Biochemist: What are the two sequences?

Structural biologist: The target is a DcrB-related protein from Enterobacter, possibly a single domain of it: MAEYILQEATLALPDVFKDRTMNLFTMSDNGASEFTFVVSCATAKNEDKVHDAATRLTRELEITVPDFRLESSQMTSVNGHPAVDLFYQFKNDNSVIFQKQTVILLADHPGGQKMVLMFFPAGKLTSFQNSMQQRLKCYLSLIHRLRLSAGQMNLG

The starting binder is a nanobody, numbered sequentially along its chain: QVQLVESGGGLVQAGGSLRLSCAASRRTEDITAMAWFRQAPGKEREFVAKIKLALGYTTYGDSVKGRFTISRDNAEYLVYLQMDSLKPEDTAVYYCAAHVLISNPYEIRFEDYWGQGTQVTVSS

Predicted complex (target, then binder):
């Protein structure tokens, strides 16, 4: 049994369950053409560098996602934490989806290394690139102020 | 860095069969997919078949669906192209390609490596 802490409740989960929590953020309730992004967390190996984690993600996408194509990668940092920016495309029901994803390594997290995974659908490259990059910078600035706690993501 | 060696090409009569092989010079998990392309004289290189090595997913060009089968050896990084019901239009140089994930502290990217090709000739 492990405790799983939400803002509103604590669950006692049997160890057979895997935590697949994803935080979805939208700019409107109805969502069409809006900026949307997803944040999740995962455990990283203690020996991992951020490129190791990003490589495993890239390999998994190549294996599982139809017509996956990595357009670029960039080693960077988010508020002092090592990070990798990935930009890629894939097909979904005959549509091409472009997606930007940031992997952030939290080496000093209590209880071992963690990583924050952020992504958003970028839409068509030309229609989203300038506006979405500015919006992403704003949201990354907020995430740079994340406070790390044991078993919690900035939510006591 | 990855060298590919094709074999099994040759002359065959229409309606016949031929099996091509492609071996990578080293076995590595960084090879994520292997594929066959072909090029007839005066034409653009044409996609024939691809296999993603981790789970075995395959994709085929429209002109060869139902006649050609790509497969891999259990030892990995050795792939085959079984070509059945061959037609004179299948005459080409067949190239093996490998899709390789390059990863280091400075970059993550994919790179394609190509074999030298093997001639397949289908006579009437």
């Amino acid at each position: 049994m492990a405790e799983y802490i939400l803002q509103e409740a604590t669950l006692a989960l049997p160890d057979v369950f895997k935590d697949r929590t994803m935080n979805l953020f939208t700019m409107s309730d109805n969502g069409a053409s809006e900026f949307t992004f997803v944040v999740s967390c995962a455990t990283a190996k203690n020996e991992d560098k951020v490129h190791d984690a990003a490589t495993r993600l890239t390999r998994e996408l190549e294996i599982t996602v139809p017509d996956f194509r990595l357009e670029s990668s960039q080693m960077t940092s988010v508020n002092g934490h090592p990070a990798v920016d990935l930009f890629y495309q894939f097909k979904n029901d005959n549509s091409v989806i472009f997606q930007k994803q940031t992997v952030i390594l939290l080496a000093d997290h209590p209880g071992g290394q963690k990583m924050v995974l952020m992504f958003f659908p970028a839409g068509k490259l030309t229609s989203f690139q300038n506006s979405m990059q500015q919006r992403l910078k704003c949201y990354l600035s907020l995430i740079h102020r994340l406070r790390l706690s044991a078993g919690q993501m900035n939510l006591g | 860095q990855v060298q590919l060696v094709e074999s099994g090409g040759g002359l065959v009569q229409a309606g016949g069969s031929l099996r091509l092989s492609c071996a990578a010079s080293r076995r590595t998990e960084d090879i994520t997919a292997m594929a066959w392309f072909r090029q007839a004289p005066g034409k653009e290189r044409e996609f024939v078949a691809k296999i993603k090595l981790a789970l075995g997913y395959t994709t085929y060009g429209d002109s060869v669906k139902g006649r050609f089968t790509i497969s891999r050896d259990n030892a990995e990084y050795l792939v085959y192209l079984q070509m059945d019901s061959l037609k004179p239009e299948d005459t080409a140089v067949y190239y093996c390609a490998a899709h390789v994930l390059i990863s280091n502290p400075y970059e993550i990217r994919f790179e394609d490596y190509w074999g030298q090709g093997t001639q397949v000739t289908v006579s009437s």

All structures and binding outcomes here are computed, not measured.

Biochemist: Where does the nanobody sit?

Structural biologist: Along a target helix that includes His51, Thr55, Thr58, Arg59, Glu62 and Ile63, and over the neighbouring loop and strands. In the nanobody's CDR1, Asp30 forms a salt bridge with Arg59. CDR2 meets the end of the helix, while Ile108 and Phe110 of CDR3 span helix and strands.

Biochemist: What happens with Lys52 to His in the nanobody's CDR2, plus Ser103 to Leu in CDR3?

Structural biologist: That variant comes out far behind in the prediction, with no reliable bound arrangement. Originally, Lys52 hydrogen-bonds to the backbone of target Glu62, and Ser103 to target Thr55. Histidine has less reach and leucine has no hydroxyl, so either substitution could be responsible.

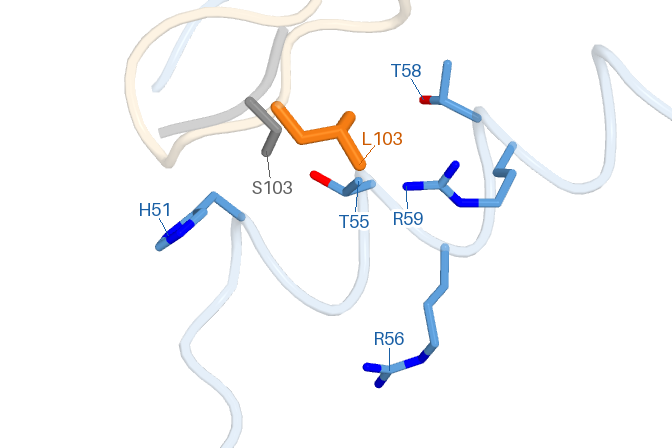
Ser103 to Leu, overlaid on the earlier pose near Thr55 and Arg59, with the old side chain gray, the new one orange and target residues blue. The close-ups each come from a single predicted structure, whose polar contacts are dashed; the text goes by what most predictions agree on, which may be fewer bonds.

Biochemist: And Leu101 to Lys, in CDR3?

Structural biologist: Predicted affinity is much lower. Leucine rests against target Arg59, whereas the lysine variant cannot be placed with confidence. A positive charge beside arginine is plausibly unwelcome.

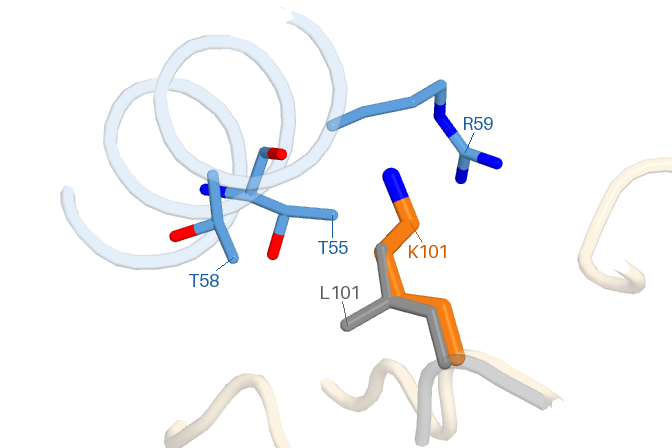
Leu101 to Lys, overlaid on the earlier pose near target Thr55, Thr58 and Arg59.

Biochemist: What about the opposite charge, Leu101 to Glu?

Structural biologist: It is also predicted to be very harmful, and the docking is again uncertain. Glutamate could in principle pair with target Arg59, but since both charges fare poorly, I infer that this spot prefers nonpolar contact.

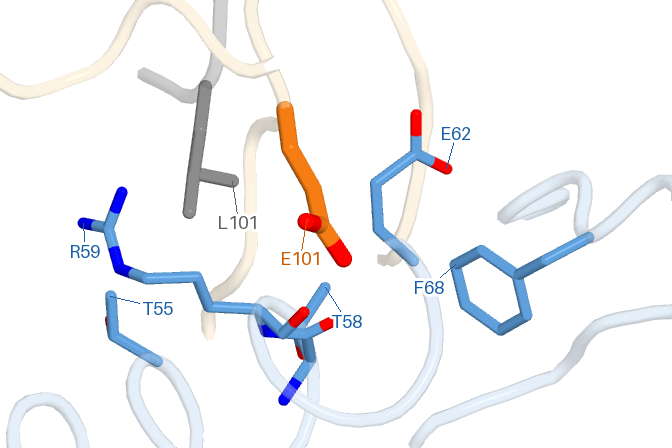
Leu101 to Glu, overlaid on the earlier pose near target Thr58, Arg59 and Glu62.

Biochemist: How does Leu101 to Tyr do?

Structural biologist: It falls far behind the starting design in the prediction. Without a dependable pose, I cannot say whether the bulky ring or its polar hydroxyl is the difficulty.

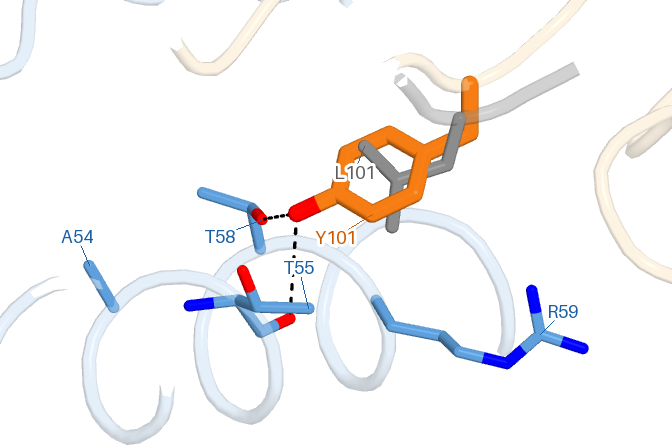
Leu101 to Tyr, with target Ala54, Thr55, Thr58 and Arg59.

Biochemist: Further along CDR3, what about Pro105 to Glu?

Structural biologist: This comes out ahead in the prediction and becomes the current lead. Proline lies against target His51, while glutamate only grazes Lys49, His51 and Met75. Attraction to Lys49 or a more flexible loop might help, but such light contacts do not explain the gain.

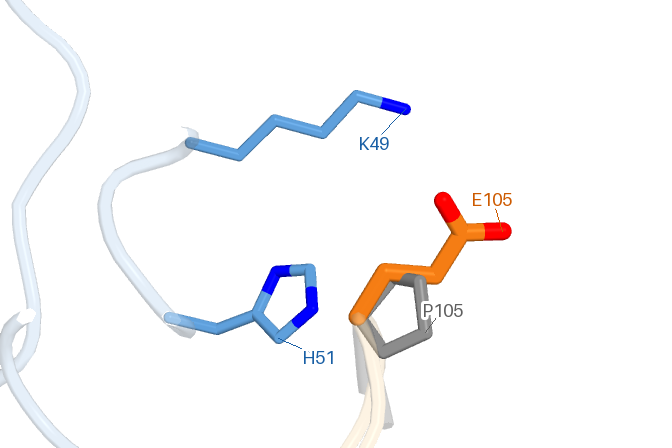
Pro105 to Glu, with target Lys49 and His51.

Biochemist: Keeping Glu105, what do Tyr57 to Phe in CDR2 and Leu101 to Phe do together?

Structural biologist: Predicted affinity is higher, so both join the current lead. Tyr57 hardly reaches target Ile63, but Phe57 settles against Thr64 and Pro66. Phe101 keeps leucine's contact with Arg59 and adds Thr55 and Thr58, whose methyl groups can suit a nonpolar ring. The nanobody's Lys52 also gains a salt bridge with Glu62, plus packing and a backbone hydrogen bond at Pro66. Neither substitution can take the credit alone.

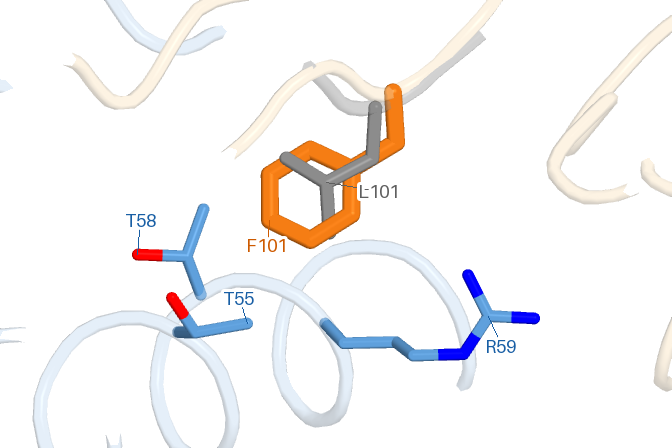
Leu101 to Phe, with target Thr55, Thr58 and Arg59.

Biochemist: Suppose we combine Lys52 to Tyr with Phe101 to Leu?

Structural biologist: The pair is predicted to be very harmful. Tyrosine touches target Glu62 and Ile63, but lacks lysine's salt bridge and its hydrogen bonds to the backbone of Glu62, Val65 and Pro66. Leu101 gives up Thr58, and the nanobody's Thr32, Ala54 and Phe57 lose packing too. The missing lysine is a likely contributor, though the effects cannot be separated.

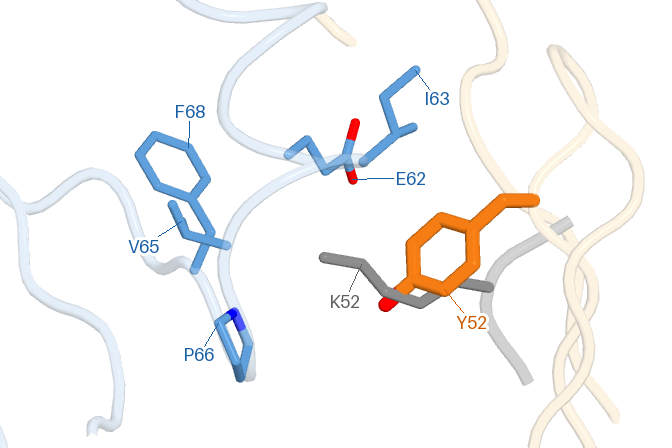
Lys52 to Tyr, with target Glu62, Ile63, Val65 and Pro66.

Biochemist: What of Thr32 to Trp in CDR1, with Arg109 to Ser in CDR3?

Structural biologist: The prediction puts it far behind the current lead, and no convincing complex emerges. Thr32 sits against target Glu62 and hydrogen-bonds to it, while Arg109 only brushes Leu70. Tryptophan may be too large there, but it is not tested alone.

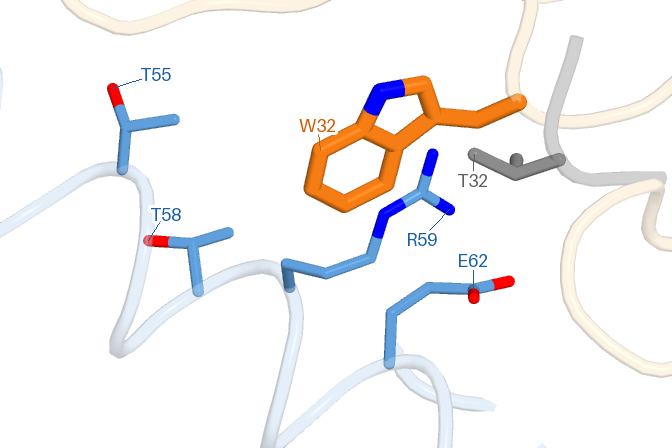
Thr32 to Trp, with target Thr58, Arg59 and Glu62.

Biochemist: And Leu55 to Val in CDR2, with Tyr106 to Ile in CDR3?

Structural biologist: Predicted affinity is lower. Valine scarcely reaches target Ile63, which leucine packs against, while either residue at 106 just skims Met75. The nanobody's Lys52 also loses its packing and hydrogen bond at Pro66, and Phe57 leaves Thr64. The shorter valine may loosen CDR2, although Ile106 could contribute.

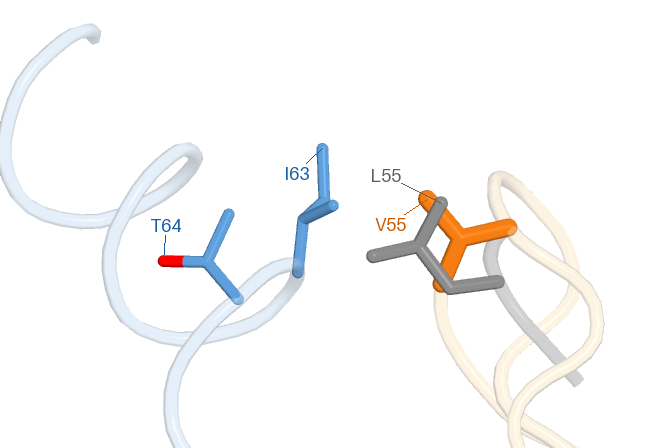
Leu55 to Val, with target Ile63 and Thr64.

Biochemist: What does Leu55 to Met do?

Structural biologist: It is predicted to be harmless, with no clear gain, so the current lead keeps leucine. Methionine, flexible and nonpolar, preserves the contact with target Ile63 and extends to Thr64. That extra contact apparently adds little.

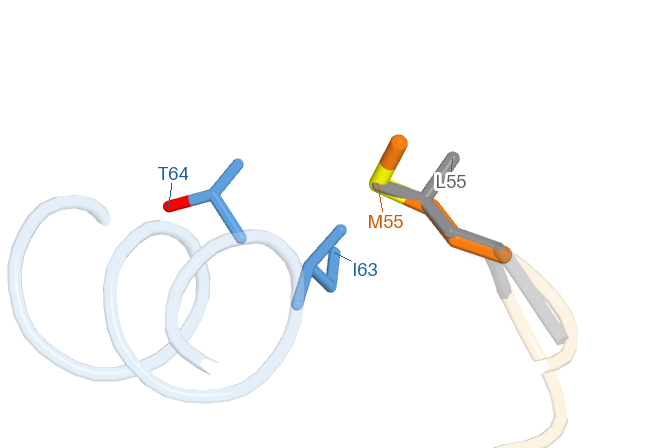
Leu55 to Met, with target Ile63 and Thr64.

Biochemist: How about Lys52 to His, now with Arg109 to Phe?

Structural biologist: This variant comes out far behind in the prediction. Histidine still rests on target Pro66, but the salt bridge and backbone hydrogen bonds disappear, as does the nanobody's Phe57 contact with Thr64. Position 109 remains marginal to Leu70. That points toward the loss of lysine, whose amine suits an acid and the carbonyls at a helix end, without isolating it.

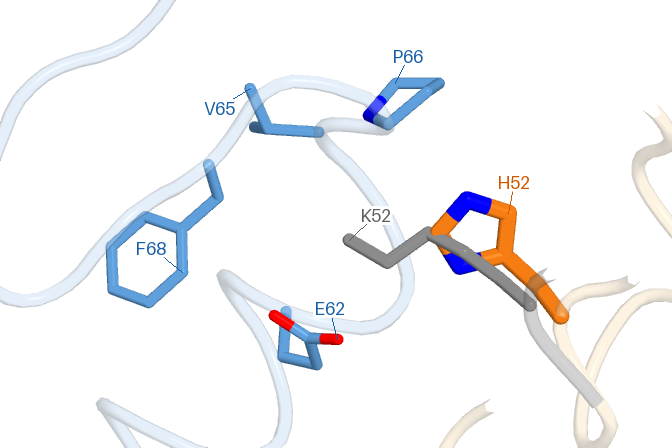
Lys52 to His, with target Glu62, Val65, Pro66 and Phe68.

Biochemist: In CDR3, what about Glu107 to Ile with Phe110 to Leu?

Structural biologist: Predicted affinity drops steeply, and the binding arrangement is unresolved. Glu107 only skirts target Met75, whereas Phe110 nestles among Thr58, Glu62, Phe68 and Leu70. Leucine may underfill that largely nonpolar patch, though Ile107 could also disturb the loop.

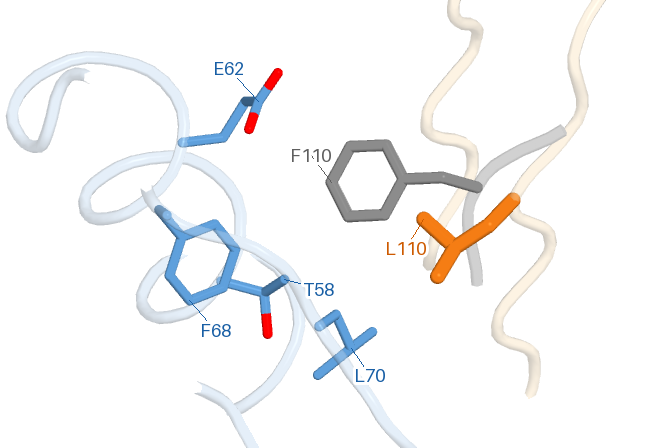
Phe110 to Leu, overlaid on the earlier pose near target Thr58, Glu62, Phe68 and Leu70.

Biochemist: And Phe101 to Gln?

Structural biologist: On its own, it is predicted to be very harmful. Glutamine hydrogen-bonds to target Thr58 and the Thr55 backbone, but of the ring's packing contacts it keeps only Arg59. The nanobody's Lys52 loses its salt bridge, and its packing and hydrogen bond at Pro66. The new hydrogen bonds seem a poor trade for nonpolar packing that may also steady CDR2.

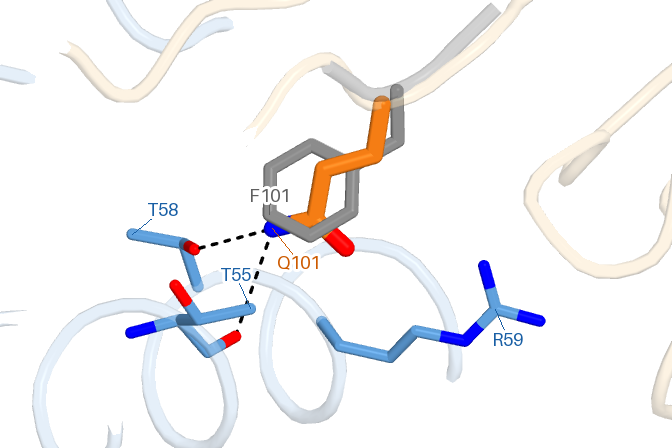
Phe101 to Gln, with target Thr55, Thr58 and Arg59.

Biochemist: What about Phe101 to Ser with Tyr106 to Arg?

Structural biologist: It trails the current lead by a wide margin in the prediction, with no trustworthy pose. Small, polar serine is unlikely to cover the target helix as phenylalanine does. Tyr106 has little contact to lose, but the new arginine may share the blame.

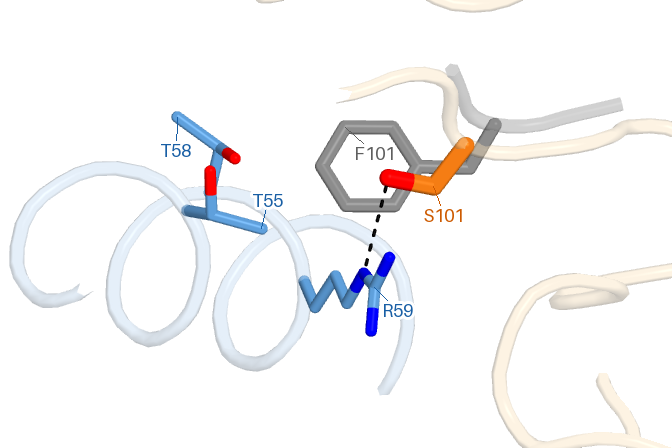
Phe101 to Ser, with target Thr55, Thr58 and Arg59.

Biochemist: And Leu55 to Ile?

Structural biologist: That comes out behind in the prediction. Isoleucine still packs against target Ile63, yet the nanobody's Phe57 loses Thr64. Like valine, isoleucine branches next to the backbone, which may shift CDR2 in a way leucine and methionine do not.

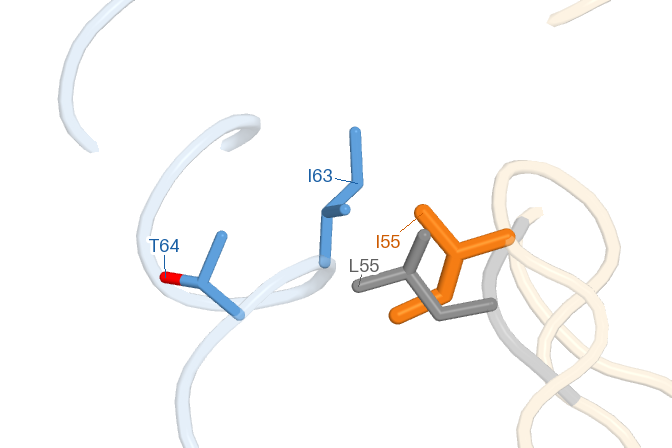
Leu55 to Ile, with target Ile63 and Thr64.

Biochemist: Which design is best overall?

Structural biologist: The one carrying Tyr57 to Phe, Leu101 to Phe and Pro105 to Glu: QVQLVESGGGLVQAGGSLRLSCAASRRTEDITAMAWFRQAPGKEREFVAKIKLALGFTTYGDSVKGRFTISRDNAEYLVYLQMDSLKPEDTAVYYCAAHVFISNEYEIRFEDYWGQGTQVTVSS

It comes out far ahead of the start in the prediction, with moderate confidence in its interface. In this model, its Glu105 rests against target His51.

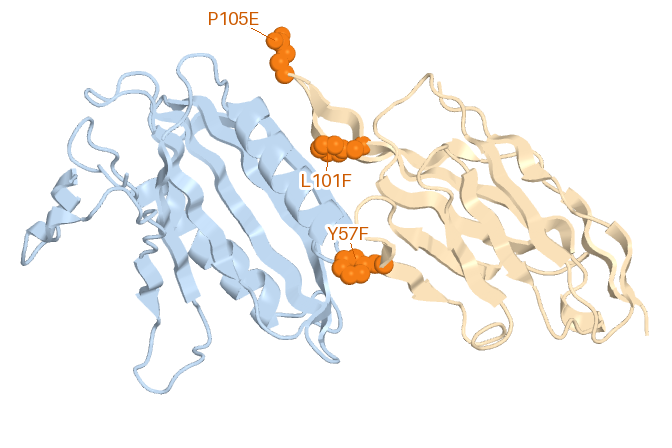
The final complex, with the target pale blue, the nanobody pale orange and the substituted side chains as orange spheres.

Biochemist: So what does this target want from a binder?

Structural biologist: The predictions favor nonpolar packing along the target helix, with a polar anchor at its end. That means Phe101 over the target's Thr55, Thr58 and Arg59, and Lys52 engaging Glu62 and the adjoining backbone. They favor leucine or methionine at nanobody position 55 against Ile63, glutamate over proline at 105, and Phe57 against Thr64 and Pro66, at least alongside Phe101.

The nanobody's Asp30, Thr32, Ser103, Ile108 and Phe110 also carry the modelled interface, though none is tested alone. The predictions argue against charged or polar side chains at 101, including tyrosine, against branching next to the backbone at 55 and, less conclusively, against replacing Lys52 or shrinking Phe110.